Designing a minibinder for the Rsc4 bromodomain

How can a small helical protein cover exposed aromatic and aliphatic side chains while also satisfying the charges and backbone groups between them? Covering hydrophobic surface is generally favorable, but a polar group that gives up water needs a new partner. This is the problem posed by a largely loop-built site on the bromodomain of Rsc4, a chromatin structure-remodeling complex subunit from Schizosaccharomyces pombe.

Target sequence: HNAPFDKTKFDEVLEALVGLKDNEGNPFDDIFEELPSKRYFPDYYQIIQKPICYKMMRNKAKTGKYLSMGDFYDDIRLMVSNAQTYNMPGSLVYECSVLIANTANSLESKD

Starting binder, 79 residues: MDFTRKQLRAIFLIALDQYRNGQNYEQAKDIIFDVLIEEFGLSSDRASEILEMILKIADEPGQKKMEIVEFLLDILESQ

Structure prediction before any mutation:
């Protein structure tokens, strides 16, 4: 996806993702805002080769690391893939990542 | 303690989810126990008491994970 990076669009997409709620109506952005604690989830870092979270995406946007919208959507896809690799299907985190993917894909198609 | 409430909520939610899914059952129990000891300074007996209570609630069908985590955090803030 070659569209130039657009900070306004980045903010809109990230707001939409952060605002998602699970099937019980609860926000779940805390799970994806920061990486799992290395202290309490060290096995995550043995399994996941390229960790990424919303906080890292915000920092990349702030520091000019995204050259295109596609680079940003690729990070979202990476985050979803990581969640689906570490967590079992049917788990809360896995299913929340599916919601993230569906929402991001929908927003990307409207660009 | 270096963790914010939001960070603790994420840790507990992930661990509780692992517990209820049965994938990392003993590891998930150990994570919750270790957080109670390391981050809240609880005695082993008190941490075990709180852990047992939380897991008993989590074993009930239909109990929502976020509500269990918020209840746990409320207990810990009142300690």
């Amino acid at each position: 996806h070659n569209a130039p990076f657009d900070k306004t669009k980045f903010d809109e997409v990230l707001e939409a993702l952060v605002g998602l709620k699970d099937n019980e109506g609860n926000p779940f952005d805390d799970i994806f805002e920061e990486l799992p604690s290395k202290r309490y989830f060290p096995d995550y870092y043995q399994i996941i080769q390229k960790p990424i979270c919303y906080k890292m995406m915000r920092n990349k946007a702030k520091t000019g690391k995204y050259l295109s919208m596609g680079d940003f959507y690729d990070d979202i896809r990476l985050m979803v893939s990581n969640a689906q690799t570490y967590n079992m299907p049917g788990s809360l985190v896995y299913e929340c990542s599916v919601l993230i993917a569906n929402t991001a894909n929908s927003l990307e198609s409207k660009d | 303690m270096d963790f914010t409430r939001k960070q603790l909520r994420a840790i507990f939610l992930i661990a509780l989810d692992q517990y209820r899914n049965g994938q990392n059952y003993e590891q998930a129990k150990d994570i919750i126990f270790d957080v109670l000891i390391e981050e809240f300074g609880l005695s082993s007996d008190r941490a075990s008491e709180i852990l047992e209570m939380i897991l008993k609630i989590a074993d009930e069908p239909g109990q929502k994970k976020m509500e269990i985590v918020e209840f746990l955090l409320d207990i810990l803030e009142s300690q």

All structures and binding effects described here are predicted by computer, and none is measured in a laboratory.

At the start, binder helix 1 lies across the target's Asp30, Ile31, Phe41 and Leu92. Helix 2 covers target Tyr40, and helix 4 reaches target Asn26 and Leu92. Each trial mutates the baseline, meaning the best design so far, and is compared with it.

Trial 1. What happens when Q23F/I31W puts aromatic rings in a binder loop and in helix 2?

Prediction: A large loss. Binder Phe23 extends the glutamine's contact with target Met88 to Gly90 and Ser91. Binder Trp31 still meets target Tyr40 and Phe41 and adds a hydrogen bond to the Tyr40 backbone, but binder Ile11 loses target Ser37 and Phe41. The added bulk may disturb helix 1, though neither mutation is tested alone.

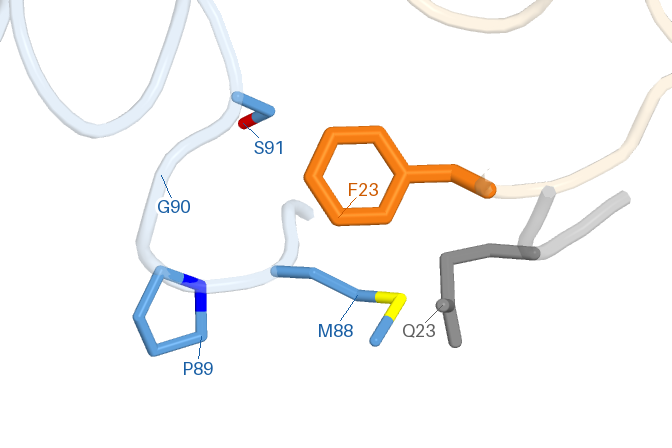
Q23F beside target Met88, Pro89, Gly90 and Ser91, with the old side chain gray, the new one orange and target residues blue. The close-ups each come from a single predicted structure, whose polar contacts are dashed; the text follows the consensus of the predictions, so the two can differ.

Trial 2. How does I31F, in helix 2, fare alone?

Prediction: It brings a loss. The ring touches target Tyr40 and Phe41 just as the isoleucine does, while binder Ile11 again parts from target Ser37 and Phe41. A compact branched side chain seems to leave its neighbors more room.

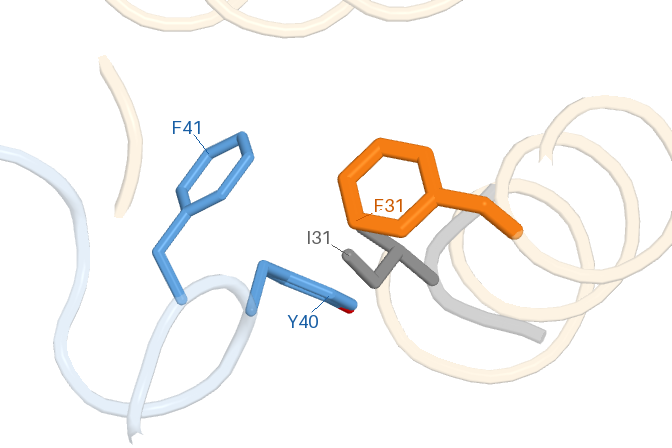
I31F with target Tyr40 and Phe41.

Trial 3. What follows from I11H/D17M/Q23G, in helix 1 and the next loop?

Prediction: The loss is large, and the binder cannot be placed reliably. In the baseline, Ile11 rests against target Ser37 and Phe41, Asp17 hydrogen-bonds to the backbone of target Leu92, and Gln23 touches target Met88. Any of these interactions could suffer, but there are no dependable new contacts to compare.

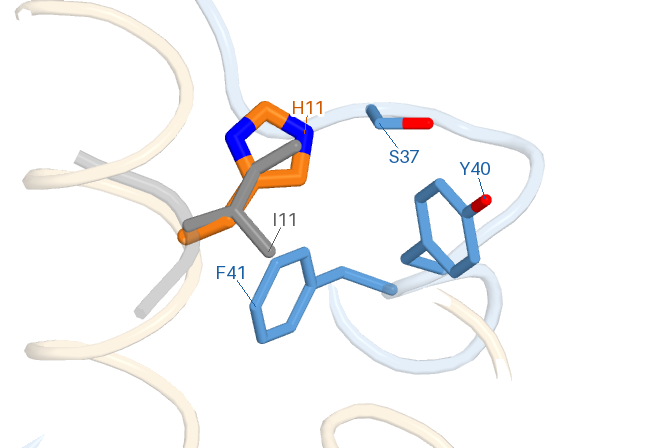
I11H with target Ser37, Tyr40 and Phe41.

Trial 4. What does R9P/D17P/E38D do in helices 1 and 2?

Prediction: A large loss, with no trustworthy model of the complex. The prolines remove binder Arg9's salt bridge to target Asp30 and binder Asp17's hydrogen bond to target Leu92. Lacking a backbone NH, they probably also disrupt helix 1. Binder Glu38 only grazes target Tyr40 beforehand.

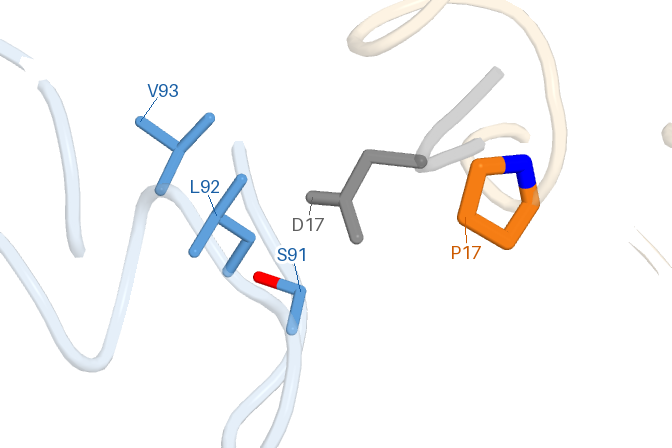
D17P overlaid on the baseline pose, with target Ser91, Leu92 and Val93.

Trial 5. How does the design respond to I14R/M66F, in helices 1 and 4?

Prediction: A gain, and this becomes the baseline. Binder Ile14 lies against target Ile31 and Phe41. Arginine keeps the Phe41 contact, reaches target Pro36 and hydrogen-bonds to the target's Ile31 backbone, so its hydrocarbon stem and polar tip appear to suit this mixed surface. Binder Phe66 retains the methionine's contact with target Asn26 and adds hydrophobic Phe28 and Leu92. Either mutation, or both, could be responsible.

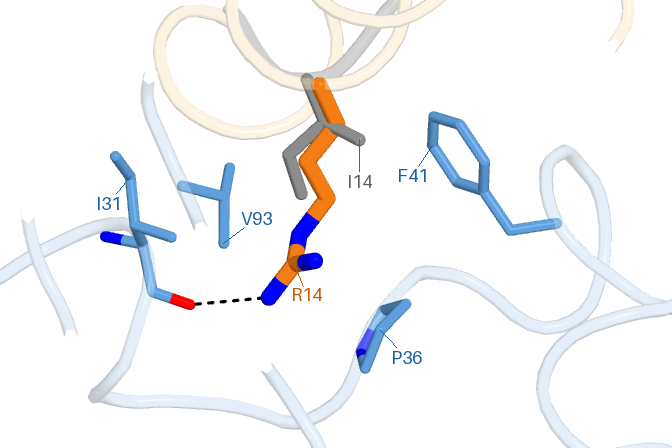
I14R with target Ile31, Pro36, Phe41 and Val93.

Trial 6. What comes of I31F/E39D/F66V, in helices 2 and 4?

Prediction: The result is a large loss. Binder Val66 touches target Asn26 but falls short of Phe28 and Leu92. Binder Phe31, already unfavorable alone, keeps the isoleucine's partners. Binder Asp39 preserves a hydrogen bond to target Tyr40 and adds a salt bridge to target Arg39, apparently too little to compensate.

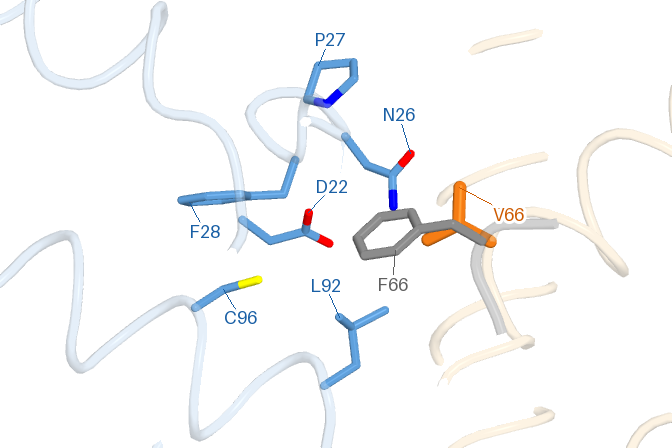
F66V with target Asn26, Phe28, Leu92 and their neighbors.

Trial 7. What is the effect of A10H/D17S/Q18V, all in helix 1?

Prediction: A loss. Binder His10 engages target Asp30 and Ile31, which alanine hardly reaches. However, binder Val18 cannot make the glutamine's hydrogen bond to target Tyr86. Binder Ser17 keeps the bonds to the target's Leu92 and Val93 backbone but loses the one to Ser91. These polar losses may outweigh the new packing.

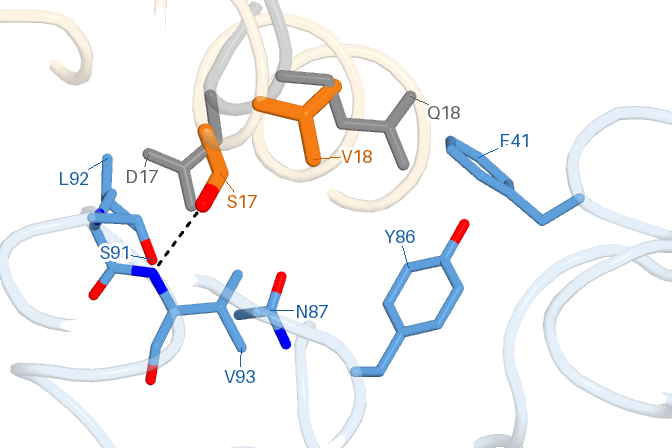
D17S/Q18V with target Phe41, Tyr86, Asn87, Ser91, Leu92 and Val93.

Trial 8. What if R14I/V35E restores isoleucine in helix 1 and adds an acid to helix 2?

Prediction: The pair produces a loss. Binder Ile14 keeps target Phe41 but gives up Pro36 and the bond to the target's Ile31 backbone. Binder Glu35 touches target Tyr40, as valine does, and adds a hydrogen bond. This supports a role for Arg14, although taking glutamate out of water could also be costly.

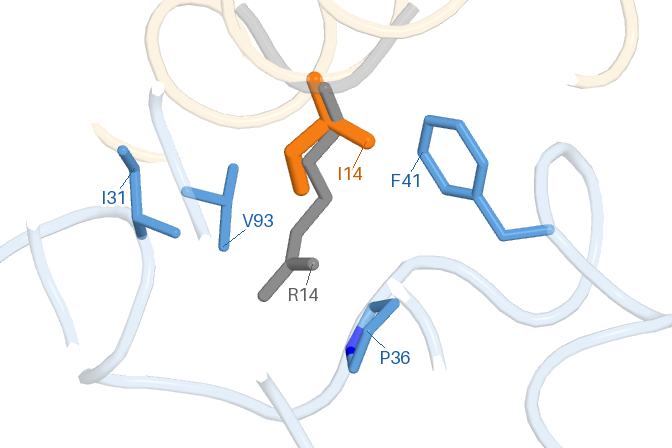
R14I with target Ile31, Pro36, Phe41 and Val93.

Trial 9. What does a positive charge in helix 2, Q27K, do?

Prediction: Essentially no change, so the baseline stands. Binder Gln27 only brushes target Tyr40 and Asp43, whereas lysine forms a salt bridge with Asp43. Competition from water, or binder Ile11's lost contact with target Phe41, may cancel the benefit.

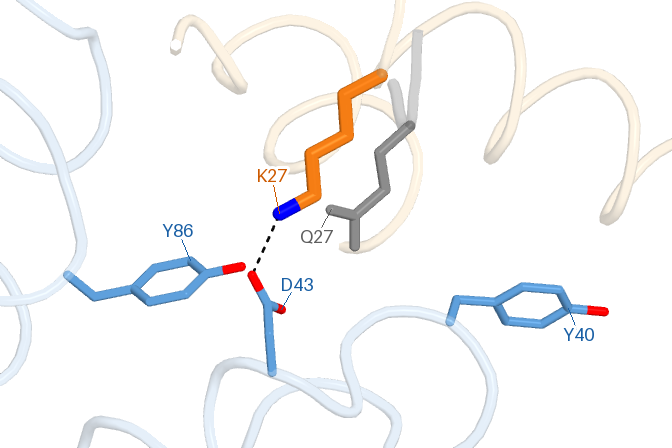
Q27K with target Tyr40, Asp43 and Tyr86.

Trial 10. How does K6H/N21S/V35L, in helices 1 and 2, compare?

Prediction: It comes out about level and is not kept. Binder His6 stays against target Asp30 but lacks the lysine's salt bridge to Asp29. Binder Ser21 sits more firmly on target Met88 than asparagine does, and Leu35 takes over the valine's contact with target Tyr40. These exchanges may be minor or may offset one another.

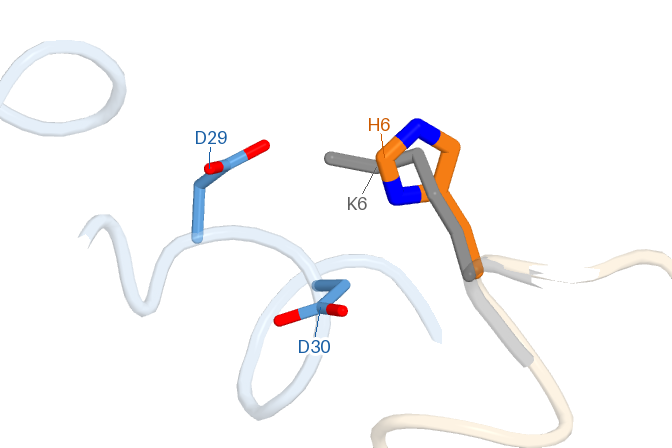
K6H with target Asp29 and Asp30.

Trial 11. What happens with Q18W/Q23F/K64N, in helix 1 and two loops?

Prediction: No appreciable gain or loss, and the baseline stays. Binder Trp18 trades a hydrogen bond to target Tyr86 for packing against that ring and Phe41. Binder Phe23 keeps target Met88, while Asn64 replaces a salt bridge to target Glu24 with a hydrogen bond. Aromatic packing may balance the polar losses, which include binder Asp17's bonds to target Ser91 and Val93.

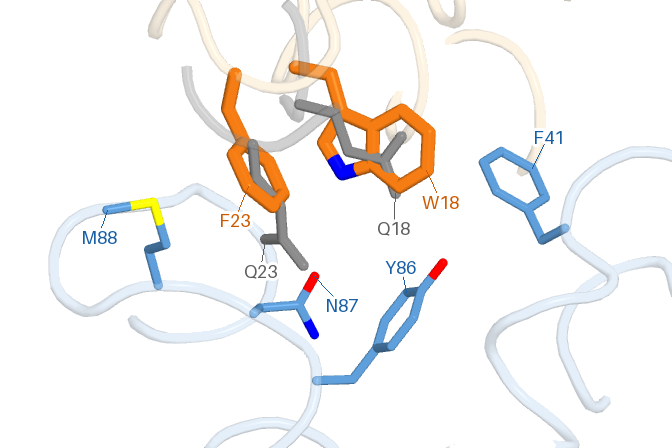
Q18W/Q23F with target Phe41, Tyr86, Asn87 and Met88.

Trial 12. What follows from F3V, in the binder's opening loop?

Prediction: The effect is neutral, and Phe3 is retained. Valine loses the ring's contact with target Tyr40 and finds no lasting partner. Binder Ile11 now touches that tyrosine, perhaps making up the difference.

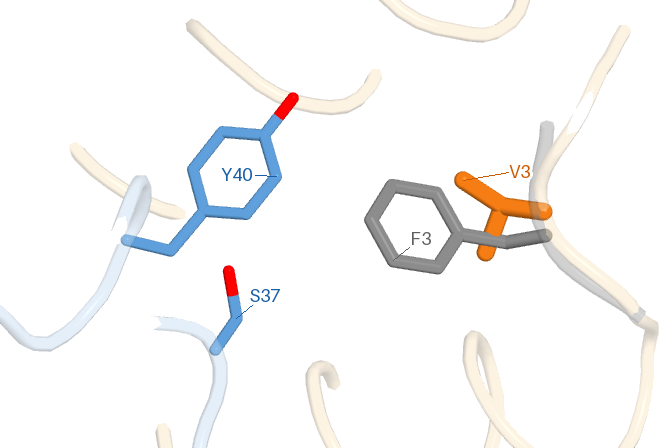
F3V with target Ser37 and Tyr40.

Trial 13. How does a hydroxyl-bearing ring in helix 2, I31Y, fare?

Prediction: It leads to a loss. Binder Tyr31 keeps target Tyr40 and Phe41 and hydrogen-bonds to the Tyr40 backbone, while binder Asp17 loses its bond to target Ser91. As with phenylalanine and tryptophan, a ring here may unsettle helix 1.

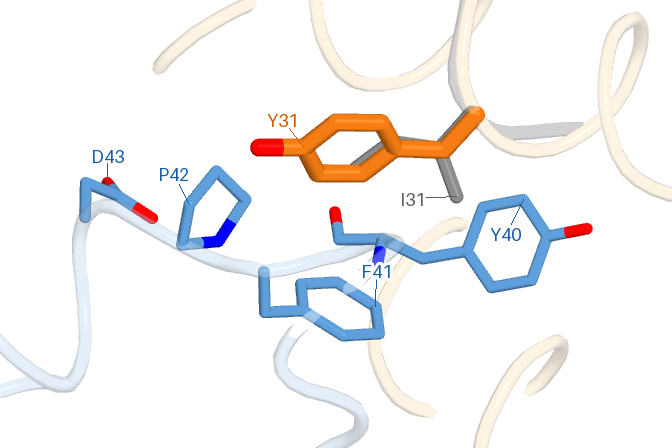
I31Y with target Tyr40, Phe41, Pro42 and Asp43.

Trial 14. What does R14W/N21L/V35T do in helices 1 and 2?

Prediction: A large loss follows. Binder Trp14 spreads over target Ile31, Pro36, Phe41, Tyr44, Tyr86 and Val93 but lacks the arginine's backbone hydrogen bond. Binder Leu21 settles onto target Met88 and Ser91, and binder Asp17 loses its bond to that serine. Binder Thr35 keeps target Tyr40. Broader packing may not repay the missing hydrogen bonds, though no single mutation can be blamed.

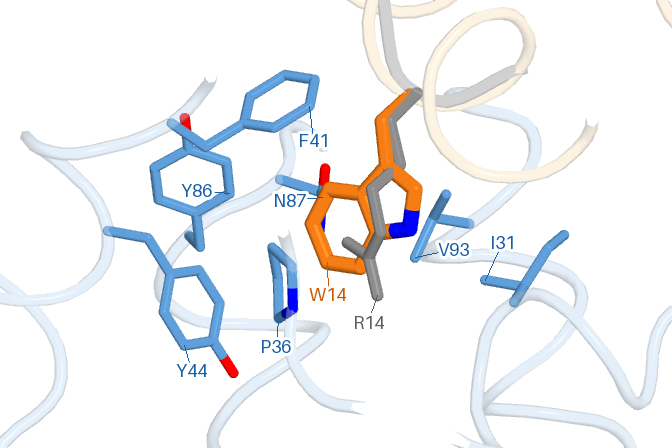
R14W with target Ile31, Pro36, Phe41, Tyr44, Tyr86, Asn87 and Val93.

Trial 15. What is the effect of A10V, in helix 1?

Prediction: This is a gain, and Val10 joins the baseline. Alanine scarcely reaches target Asp30 and Ile31, whereas valine rests against both. Its extra methyl groups probably fill a small gap. The gain comes even though binder Lys6 loses its salt bridge to target Asp29 and binder Arg9 its hydrogen bond to target Pro27.

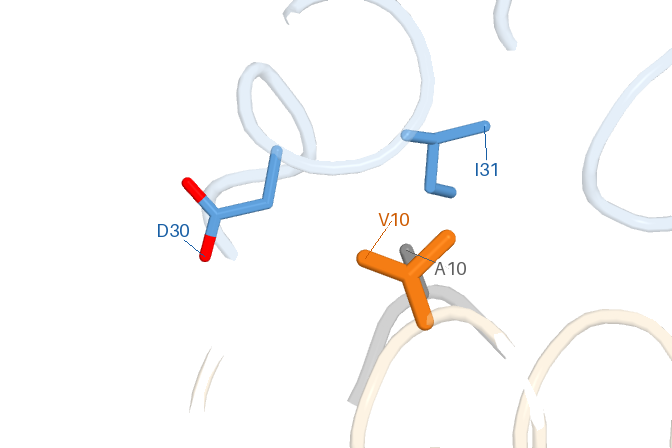
A10V with target Asp30 and Ile31.

Trial 16. What happens when E39I removes a charge from helix 2?

Prediction: Little changes, and the mutation is not kept. Isoleucine gives up binder Glu39's salt bridge to target Arg39 and hydrogen bond to target Tyr40. Binder Glu38 picks up a bond to that tyrosine, which may compensate.

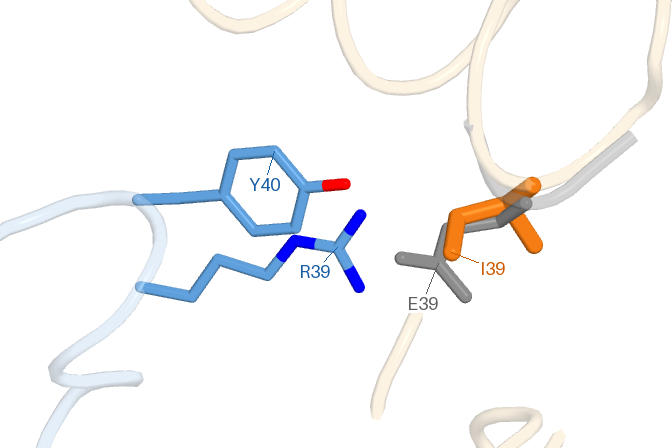
E39I with target Arg39 and Tyr40.

Trial 17. How does F3Y/L36I/K65V, in the opening loop and helices 2 and 4, compare?

Prediction: It yields a gain and becomes the baseline. Binder Tyr3 keeps the ring contact with target Tyr40 and adds packing and a hydrogen bond to Ser37, a plausible use for its hydroxyl. Binder Val65 touches target Leu92 as lysine does, without bringing a charge near it. Binder position 36 has no persistent contact either way, so contacts cannot explain any part it plays. Elsewhere, binder Asn24 gains a hydrogen bond to target Asp43. The credit cannot be divided among the mutations.

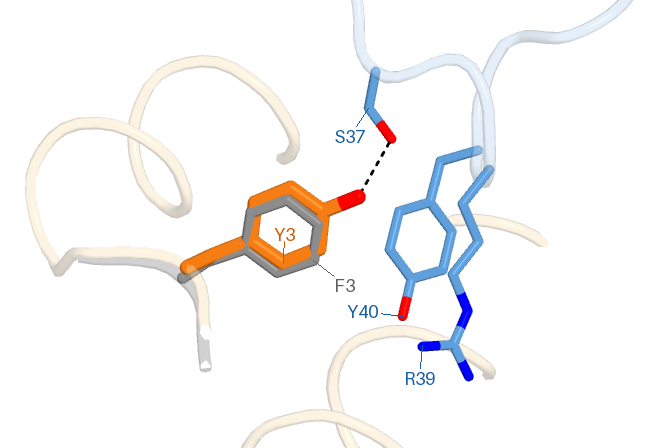
F3Y with target Ser37, Arg39 and Tyr40.

The best design overall carries F3Y/A10V/I14R/L36I/K65V/M66F. It shows a large predicted gain over the start, and its interface is modelled with confidence.

Final sequence: MDYTRKQLRVIFLRALDQYRNGQNYEQAKDIIFDVIIEEFGLSSDRASEILEMILKIADEPGQKVFEIVEFLLDILESQ

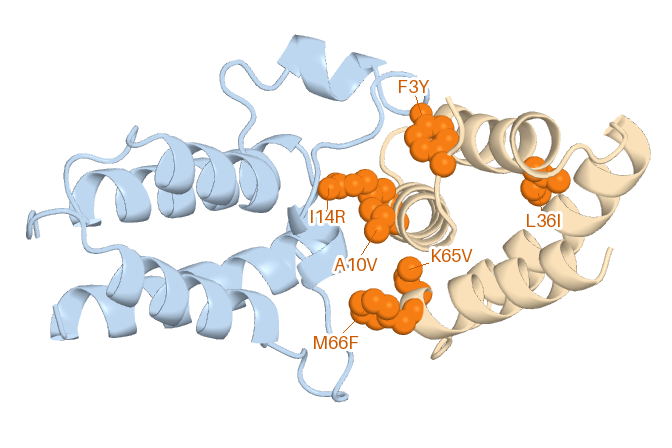
The final complex, with the target pale blue, the binder pale orange and side chains that differ from the start as orange spheres.

For this target, the predictions favor a helix 1 that combines close packing with hydrogen bonds to the target backbone. Valine suits binder position 10, against target Asp30 and Ile31. At 14 they favor arginine, which lies on target Pro36 and Phe41 while bonding to the Ile31 backbone. Binder Asp17 serves the backbone of target Leu92 and Val93, and Gln18 bonds to target Tyr86, although tryptophan at 18 is tolerated in one combination.

Around that helix, they favor a compact isoleucine at binder position 31 for target Tyr40 and Phe41, a phenylalanine at 66 for target Phe28 and Leu92, a tyrosine at 3 for target Ser37 and Tyr40, and a valine at 65 for target Leu92. Of all these preferences, only those at 10 and 31 rest on single mutations.

The predictions argue against aromatic rings at binder position 31 and, from combined mutations, against prolines in helix 1, replacing Arg14 or Asp17, and shrinking Phe66. Adding or removing a salt bridge at binder position 27 or 39 makes little predicted difference. Side chains that fit the available space and preserve their neighbors' interactions appear to serve better than those that simply touch more of the target.